Target, a DUF493 domain-containing protein from Bacteroidota (its residues carry no chain label below): MEQEEEKDFYDRLRKELAESTSWPSDYLFKFIVATDDNKIQTIHKIFDNSGAVIESRQSRKGKYTSISVTIHLADPDAVIEYYKQVSRIEGVISL

Starting antibody Fv, numbered sequentially along VH and VL: VH: EVQLVQSGAEVKKPGASVKVSCKASGYIFALSTISWVRQAPGQRLEWMGYISAIGSNTKYNEKFTGRVTITRDTSASTAYMELSSLRSEDTAVYYCARVYNYEDSSTISPFDYWGQGTLVTVSS VL: DIQMTQSPSSLSASVGDRVTITCRASQDDVEAFNWYQQKPGKAPKLLLYYGTNLQSGVPSRFSGSGSGTDYTLTISSLQPEDFATYFCQQTNYITVTFGGGTKVEIK

Computed backbone of the complex, before any changes:
């Protein structure tokens, strides 16, 4: 096995989030993507009507866009669901 | 407290491979991006690449593309760096480091905690 | 690709001296800029992040300035424990480059 399976990864993340943080809690997502209006718009739509505060910035030459999403979430499963949705977008790096 | 503990020193022959481990403790490893850096004797730090937590995305310094593989095992809180086709100029101390994003910035630096280093000696 | 030119490569100084170290990026495309201290046989230690912010536990005699292509690390009054090598680091999205280092030696 060269890489861990997605299910095992999220099971571990859920446990670590539950152990380290009291829920509900504010959570900060951080993403980097090669600049692409469709990908950026898709990220915005994933967080539509969530109460999120989204800040984005392009690099000086516009090659990359960084996106920060601050959102109040009920539990670790809510965090994981957002990560799963964003992970469907090719080339998005989650930090 | 945050700690990154690396595997021990290695002596290798040219053409072999080496795999260095980096075990993390004291923080949420599952959210952590781990970067790898090496330093040849008396030389500057040289970035090798990283592995992100979510999606296990990797990026490598082009200098090492094709020879370096960075992986992770989240259940063991451990990251790995494997360098293949070793040459004498690969003799260096290899470090893992945690990437930490301060404020609301989305970036792959700084490196706030570093492993103790692993000396890899490649000799014929 | 961004190259980091760090100067000087070495300097000799006395306890109490003001020390200034500079880094220049080859392109104005730096997204994050950081400074590290490294003592012989040890891993680097983060000193300043994002140009000017002190890492926790770093003494206030360390300060940073600059933006764009030109960045400066200043030690206002050198102490015995500050004799070390200092490295700058830039990030321009998904790549990382270190400067060549500045060795600060006791005079």
């Amino acid at each position: 096995m060269e890489q861990e399976e997605e299910k095992d990864f999220y099971d571990r993340l859920r446990k670590e989030l539950a152990e380290s943080t009291s829920w509900p809690s504010d959570y900060l997502f951080k993403f980097i993507v090669a600049t692409d209006d469709n990908k950026i718009q898709t990220i915005h739509k994933i967080f539509d009507n969530s109460g999120a505060v989204i800040e984005s910035r392009q690099s000086r030459k516009g090659k990359y866009t960084s996106i920060s999403v601050t959102i109040h979430l009920a539990d670790p499963d809510a965090v994981i669901e957002y990560y799963k949705q964003v992970s469907r977008i090719e080339g998005v790096i989650s930090l | 407290e945050v700690q990154l503990v690396q595997s021990g020193a290695e002596v290798k022959k040219p053409g072999a491979s080496v795999k260095v481990s980096c075990k993390a403790s004291g923080y949420i490893f599952a959210l952590s991006t781990i970067s790898w850096v090496r330093q040849a004797p008396g030389q500057r730090l040289e970035w090798m690449g990283y592995i992100s937590a979510i999606g296990s995305n990797t990026k490598y310094n082009e200098k090492f593309t094709g020879r370096v593989t960075i992986t992770r095992d989240t259940s063991a809180s451990t990251a790995y760096m494997e360098l293949s086709s070793l040459r004498s100029e690969d003799t260096a101390v290899y470090y893992c480091a945690r990437v930490y994003n301060y404020e609301d910035s989305s970036t792959i630096s700084p490196f706030d905690y570093w492993g103790q280093g692993t000396l890899v000696t490649v000799s014929s | 690709d961004i190259q980091m030119t760090q100067s000087p490569s070495s300097l000799s100084a006395s306890v109490g001296d003001r020390v200034t170290i500079t880094c220049r990026a080859s392109q104005d495309d730096v997204e994050a800029f950081n400074w590290y201290q490294q003592k012989p046989g040890k891993a680097p230690k983060l000193l300043l992040y994002y140009g000017t912010n002190l890492q926790s536990g770093v003494p206030s005699r360390f300060s940073g300035s600059g933006s764009g292509t030109d960045y400066t690390l200043t030690i206002s009054s050198l102490q015995p424990e500050d004799f070390a090598t200092y490295f700058c680091q830039q990030t321009n999205y998904i790549t990382v480059t270190f400067g060549g280092g500045t060795k600060v030696e006791i005079k």

Every structure and binding outcome here is predicted by computation, not measured.

## Step 1

Q: Is predicted binding preserved, improved or reduced with threonine in place of VH Ile51, leucine in place of VH Tyr102 and leucine in place of VL Tyr93?

A: Reduced, so the starting design remains the running best. The VL tyrosine packs against Ser59 and Tyr64, while leucine reaches only Ser59, a plausible cost. VH Leu102 gains a backbone hydrogen bond to Lys30, but VH Glu103 loses one.

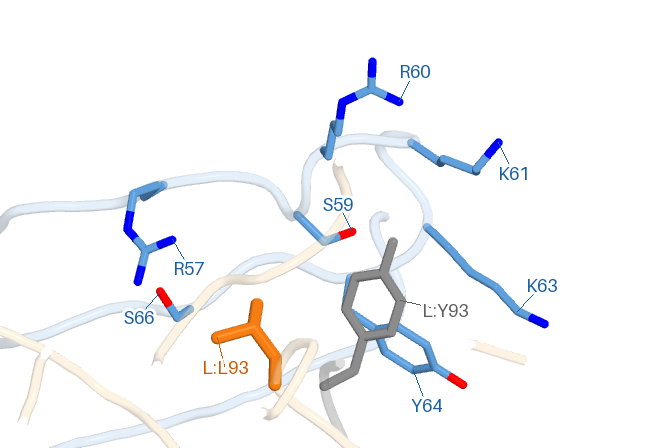
Leucine (orange) in place of VL Tyr93 (gray), near the target's Ser59 and Tyr64 (blue). Throughout, dashed lines are the polar contacts of just the one model drawn; a bond that most other predictions lack is treated as absent in the text.

## Step 2

Q: If the running best acquires isoleucine in place of VH Leu31 and lysine in place of VL Gln27, which way does predicted binding move?

A: Probably nowhere, and neither is kept. Isoleucine holds Leu13 but loses Tyr83, apparently a tolerable change. The VL glutamine only grazes Lys61, so it has little to lose.

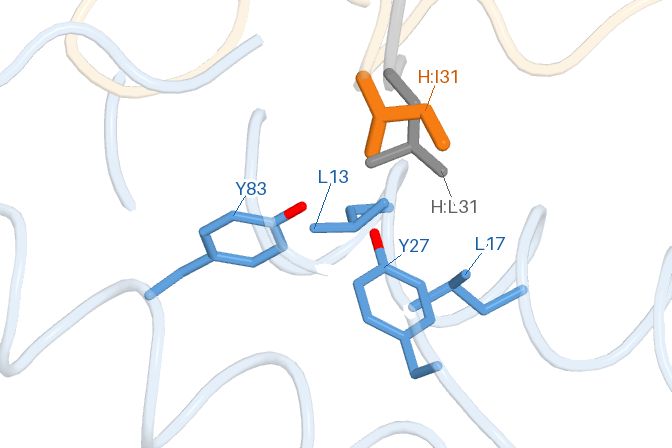
Isoleucine in place of VH Leu31, near Leu13 and Tyr83.

## Step 3

Q: With glutamate in place of VH Asp104 and aspartate in place of VH Ser106, is the variant a stronger or weaker predicted binder?

A: Neither; it is about equivalent and is set aside. VH Asp106 adds a salt bridge to Arg57 and a hydrogen bond to Ser66. VH Glu104 escapes the like charge of Glu55 but loses a backbone hydrogen bond to Ser68. Gains and losses may cancel.

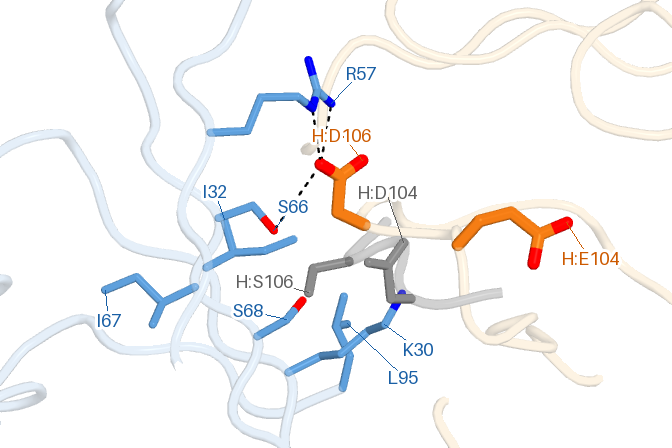
Glutamate in place of VH Asp104 and aspartate in place of VH Ser106, near Lys30, Arg57 and Ser66.

## Step 4

Q: Do valine in place of VH Tyr50 and serine in place of VL Thr91 damage predicted binding?

A: They don't; it improves, giving a new running best. The tyrosine only brushes Ile93, and neither new residue steadily touches the target. Smaller side chains may let the loops settle differently: VH Ser52 now packs against Ile93, and VH Thr33 hydrogen-bonds to the Ser94 backbone, though hydrogen bonds to Glu16 disappear.

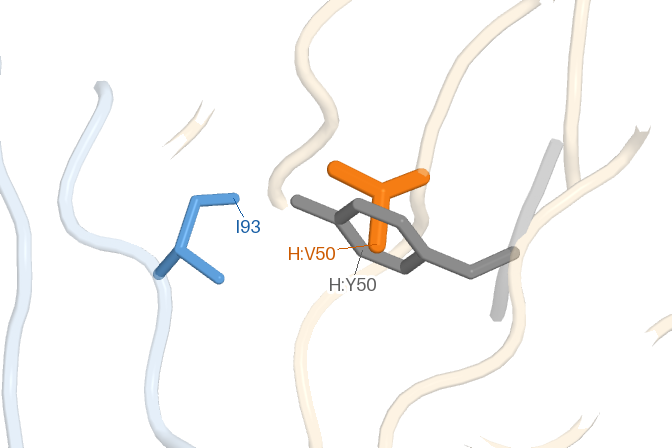
Valine in place of VH Tyr50, near Ile93.

## Step 5

Q: Is leucine in place of VH Ile54, with arginine in place of VL Tyr93, a predicted upgrade?

A: No, a downgrade, and both are dropped. Leucine adds Phe9, Tyr10 and Leu13 to the existing Tyr83 contact. Arginine hydrogen-bonds to Ser66 but gives up the tyrosine's packing on Ile32 and Gln58. Losing the aromatic ring may outweigh the gains.

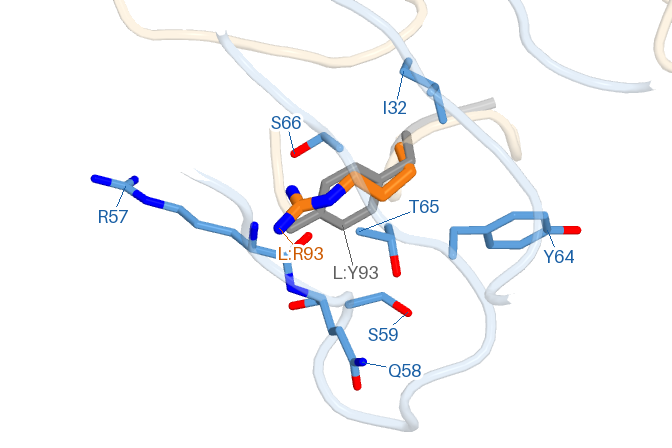
Arginine in place of VL Tyr93, near Ile32, Gln58 and Ser66.

## Step 6

Q: Is predicted binding preserved, improved or reduced with glutamine in place of VH Ser105 and tryptophan in place of VL Asp29?

A: Reduced, so neither stays. Glutamine retains the backbone hydrogen bond to Lys30. Tryptophan lies against Arg60 and Lys61, but the aspartate's salt bridge and hydrogen bond to Arg60 vanish, which may explain the decline.

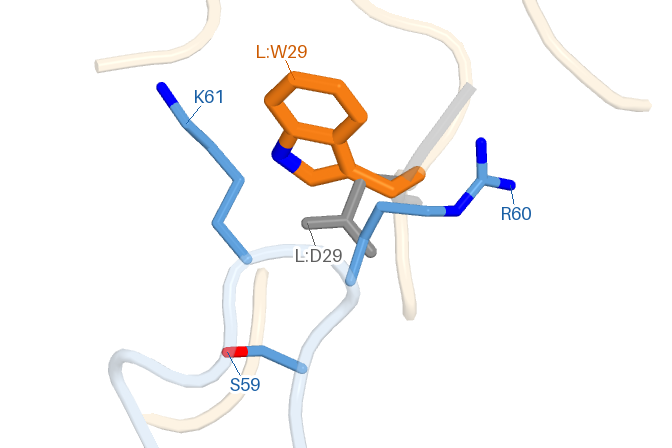
Tryptophan in place of VL Asp29, near Arg60 and Lys61.

## Step 7

Q: Suppose the running best acquires phenylalanine in place of VH Leu31, tyrosine in place of VL Glu31 and asparagine in place of VL Ile94. Where does predicted binding go?

A: Sharply downward, and all are discarded. Phenylalanine keeps Leu13 but loses Leu17 and Tyr83. Tyrosine trades the Arg57 salt bridge for contacts with Ser59 and Arg60. Polar asparagine hydrogen-bonds to Tyr64 but abandons hydrophobic Ile32 and Ile93. Any of these could contribute.

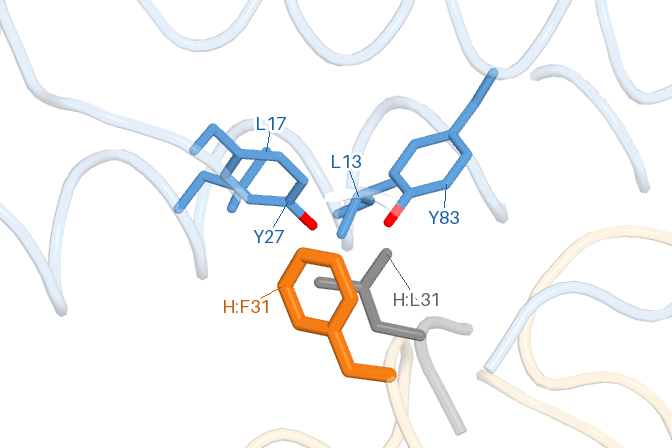
Phenylalanine in place of VH Leu31, near Leu13, Leu17 and Tyr83.

## Step 8

Q: Do proline in place of VH Ser52 and histidine in place of VL Asp29 make a stronger predicted binder or a weaker one?

A: A much weaker one, which is set aside. Proline still touches Ile93 but cannot donate a hydrogen bond. The serine's bond to the Ser94 backbone goes, as do those from VH Thr33 and VH Ala53. Histidine also leaves Arg60 for Lys61, forfeiting the salt bridge.

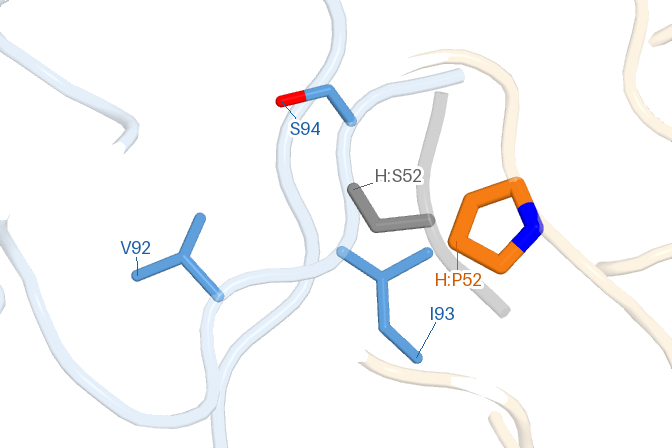
Proline in place of VH Ser52, near Ile93 and Ser94.

## Step 9

Q: Do arginine in place of VH Ala53, leucine in place of VH Thr107 and alanine in place of VL Asp29 damage predicted binding?

A: They do, badly, and none is kept. Arginine adds contacts with Leu95, and leucine, like the threonine, only skims the target. Likelier costs are alanine's inability to pair with Arg60 and the loss of backbone hydrogen bonds from VH Tyr102 and VH Ser105 to Lys30.

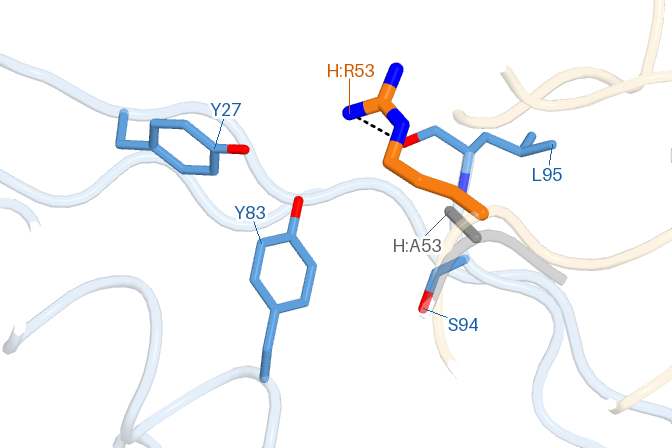
Arginine in place of VH Ala53, near Ser94 and Leu95.

## Step 10

Q: Is the combination of lysine in place of VH Ala30, lysine in place of VH Val99 and valine in place of VL Ile94 a predicted upgrade?

A: Yes, an upgrade, and it becomes the running best. Neither lysine makes steady contact, the alanine's packing on Phe9 and Leu13 is gone, and valine keeps Ile32 and Tyr64 but loses Ile93. These contacts don't explain the gain, though VH Phe29 newly packs against Phe9 and Arg12.

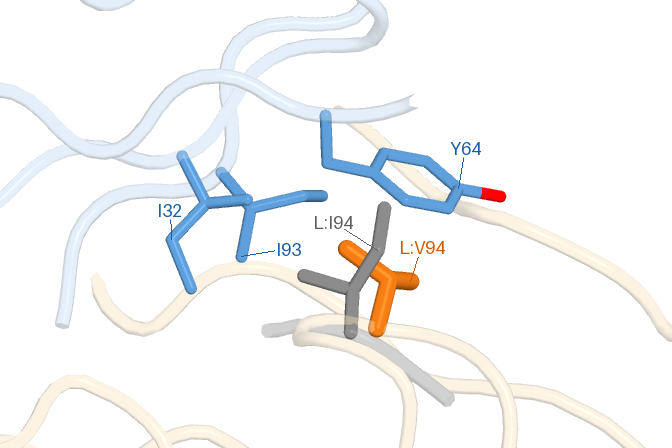
Valine in place of VL Ile94, near Ile32, Tyr64 and Ile93.

## Step 11

Q: Is predicted binding preserved, improved or reduced with phenylalanine in place of VL Val30 and glutamine in place of VL Tyr93?

A: Greatly reduced, so both go. Phenylalanine finds no steady partner where valine grazed Arg60. Glutamine retains Ile32 and Tyr64 but loses Gln58, Ser59, Thr65 and Ser66, suggesting that this surface suits a broad, flat ring.

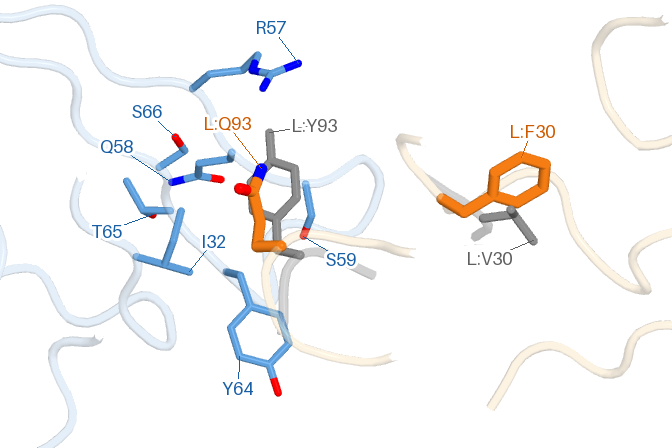
Glutamine in place of VL Tyr93 and phenylalanine in place of VL Val30, near Ile32, Ser59 and Tyr64.

## Step 12

Q: If the running best acquires tyrosine in place of VH Gly55 and aspartate in place of VH Ser106, which way does predicted binding move?

A: Steeply downward, and neither is adopted. The complex cannot be placed reliably, so its contacts are unknown. The glycine lies near Ser87, where a ring may not fit. Tyrosine is the likelier cause, since the aspartate was tolerated in step 3.

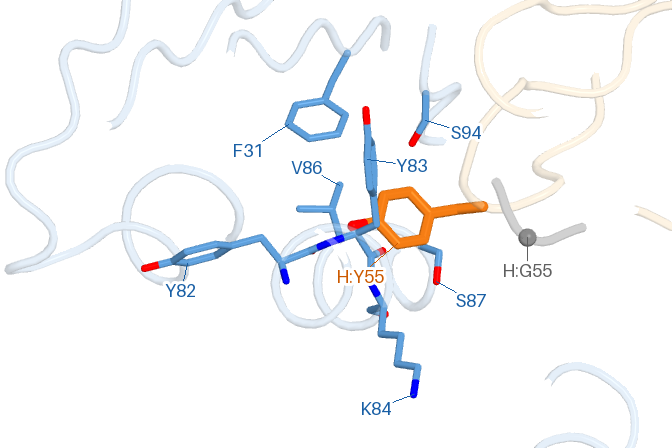
Tyrosine in place of VH Gly55, laid onto the earlier pose near Tyr83 and Ser87.

## Step 13

Q: Do tyrosine in place of VH Val50 and threonine in place of VL Ser91 make a stronger predicted binder or a weaker one?

A: A far weaker one, with no dependable pose, so the running best stands. This reverses step 4. Neither valine nor serine steadily contacts the target, so one or both probably help indirectly, perhaps by leaving room for neighbouring loops.

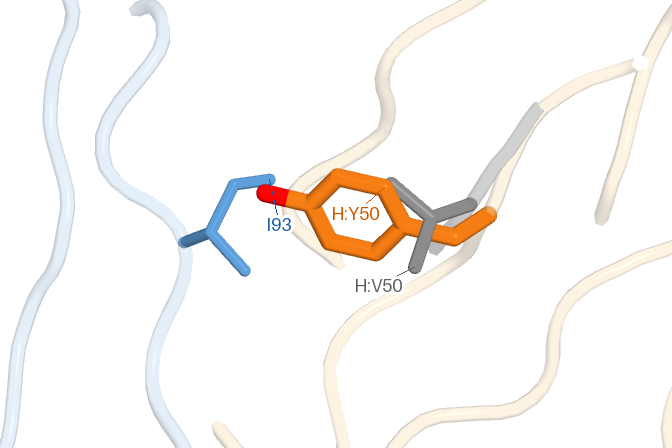
Tyrosine in place of VH Val50, laid onto the earlier pose near Ile93.

## Step 14

Q: Do valine in place of VH Lys99 and threonine in place of VL Val94 damage predicted binding?

A: They do, severely, and both are dropped. Threonine resembles valine in shape but is polar, and it loses Ile32 while keeping Tyr64. Neither residue at VH 99 makes steady contact, yet VH Phe29 and VH Ser75 let go of Arg12, hinting at a wider shift.

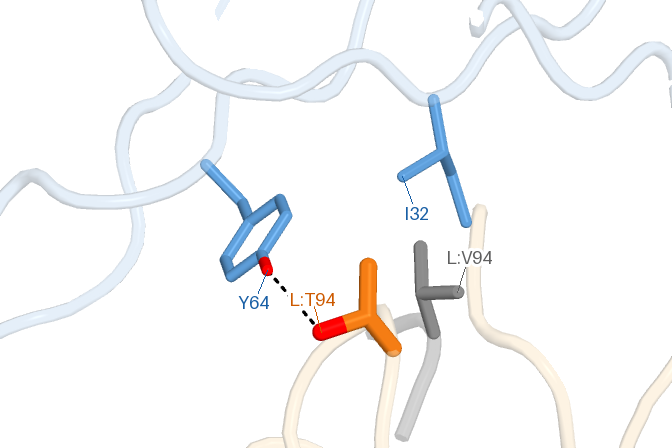
Threonine in place of VL Val94, near Ile32 and Tyr64.

## Step 15

Q: Is aspartate in place of VH Ser106, with tyrosine in place of VL Asp29, a predicted upgrade?

A: Yes, and both join the running best. Where serine only brushed Lys30, aspartate forms salt bridges with Lys30 and Arg57 and hydrogen-bonds to Ser66. Tyrosine packs against Arg60. By now VL Asp29 contacts Lys61 and has no Arg60 salt bridge, so replacing it may cost less than before.

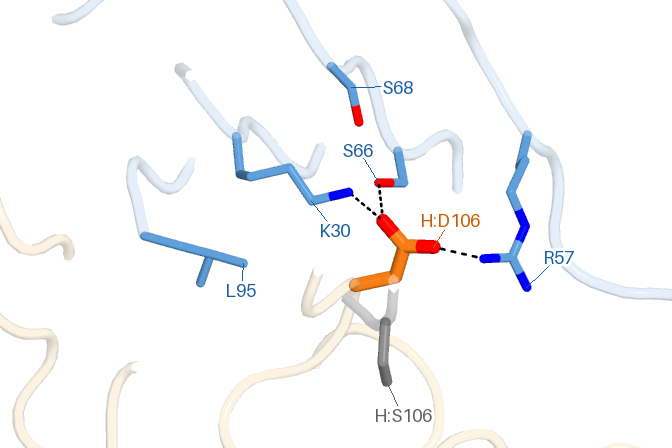
Aspartate in place of VH Ser106, near Lys30, Arg57 and Ser66.

## Step 16

Q: Is predicted binding preserved, improved or reduced with histidine in place of VH Asn57 and threonine in place of VH Ile108?

A: Greatly reduced, so neither stays. Asparagine's small amide hydrogen-bonds to the backbones of Ile89 and Val92. Histidine keeps only the Ile89 bond and loses packing on Glu90. Threonine gives up a glancing contact with Leu95, and VH Ala53 loses its backbone pairing with Ser94.

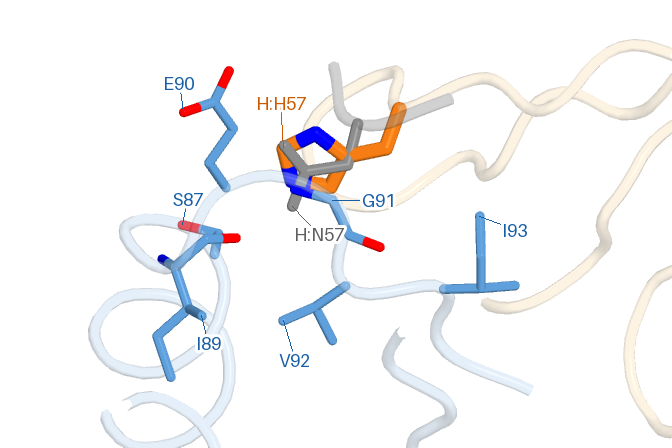
Histidine in place of VH Asn57, near Ile89, Glu90 and Val92.

## Step 17

Q: Suppose the running best acquires glutamate in place of VH Ile54, glutamine in place of VH Gly55 and asparagine in place of VH Lys99. Where does predicted binding go?

A: Far downward, with no trustworthy pose, and all are discarded. The isoleucine sits against Phe9, Tyr10 and Tyr83, an aromatic patch that probably disfavors a charge. Crowding near Ser87 or losing the lysine's packing on Leu95 could also matter.

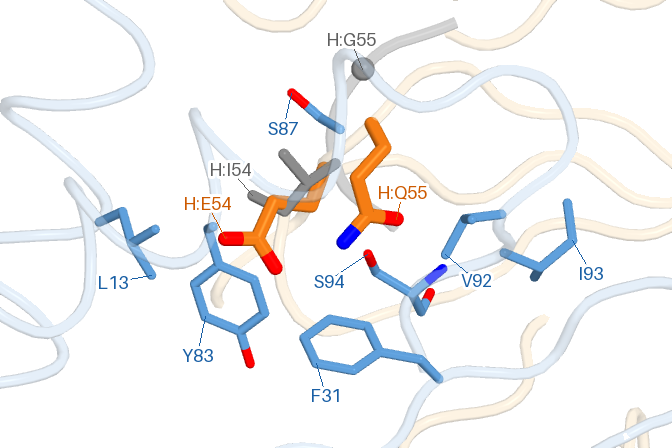
Glutamate in place of VH Ile54 and glutamine in place of VH Gly55, laid onto the earlier pose near Tyr83 and Ser87.

## Step 18

Q: Do glutamate in place of VH Leu31 and glutamate in place of VH Asn57 make a stronger predicted binder or a weaker one?

A: A much weaker one, and neither is kept. VH Glu31 leaves the hydrophobic Leu13 and Tyr83. VH Glu57 hydrogen-bonds to the Gly91 backbone but loses the bonds to Ile89 and Val92. Both sites seem ill suited to negative charge.

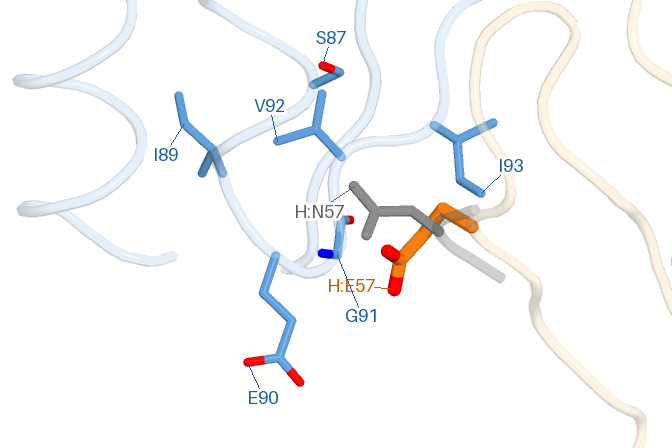
Glutamate in place of VH Asn57, near Ile89, Gly91 and Val92.

## What this target wants

The overall best design comes from step 15 and carries the mutations of steps 4, 10 and 15. It has a confidently modelled interface and is predicted to bind far better than the start.

Final design: VH: EVQLVQSGAEVKKPGASVKVSCKASGYIFKLSTISWVRQAPGQRLEWMGVISAIGSNTKYNEKFTGRVTITRDTSASTAYMELSSLRSEDTAVYYCARKYNYEDSDTISPFDYWGQGTLVTVSS VL: DIQMTQSPSSLSASVGDRVTITCRASQDYVEAFNWYQQKPGKAPKLLLYYGTNLQSGVPSRFSGSGSGTDYTLTISSLQPEDFATYFCQQSNYVTVTFGGGTKVEIK

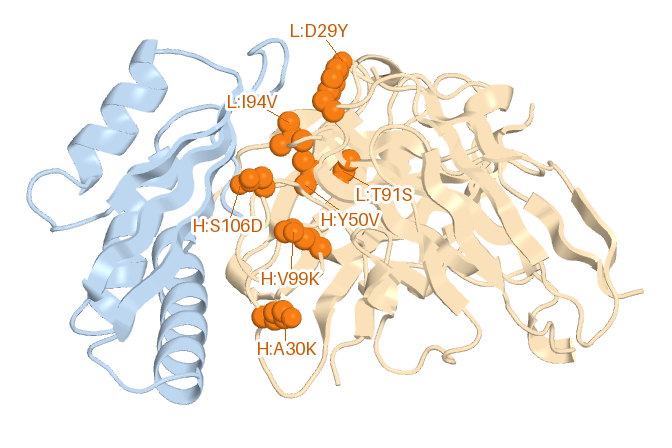
The final complex, with the target pale blue, the binder pale orange and the mutated side chains as orange spheres.

The predictions favor hydrophobic side chains at VH 29, 31 and 54, covering Phe9, Tyr10, Leu13 and Tyr83. VH Ser52, VH Ala53 and VH Asn57 supply hydrogen bonds to the target backbone between Ile89 and Ser94. Around Ile32 and Tyr64, the preference is for tyrosine at VL 93 and a nonpolar residue at VL 94.

The target's basic patch suits acidic partners: VH Asp104 and VH Asp106 for Lys30, VH Asp106 and VL Glu31 for Arg57, and VL Asp28 for Arg60, against which VL Tyr29 also packs. The favored designs also keep the smaller VH Val50 and VL Ser91, along with VH Lys99.

The predictions argue against acidic residues at VH 31 and 54, proline at VH 52, bulk at VH 55, polar residues at VL 94, and replacing VH Asn57 or VL Tyr93. Because every step combines mutations, each single-position preference remains an inference.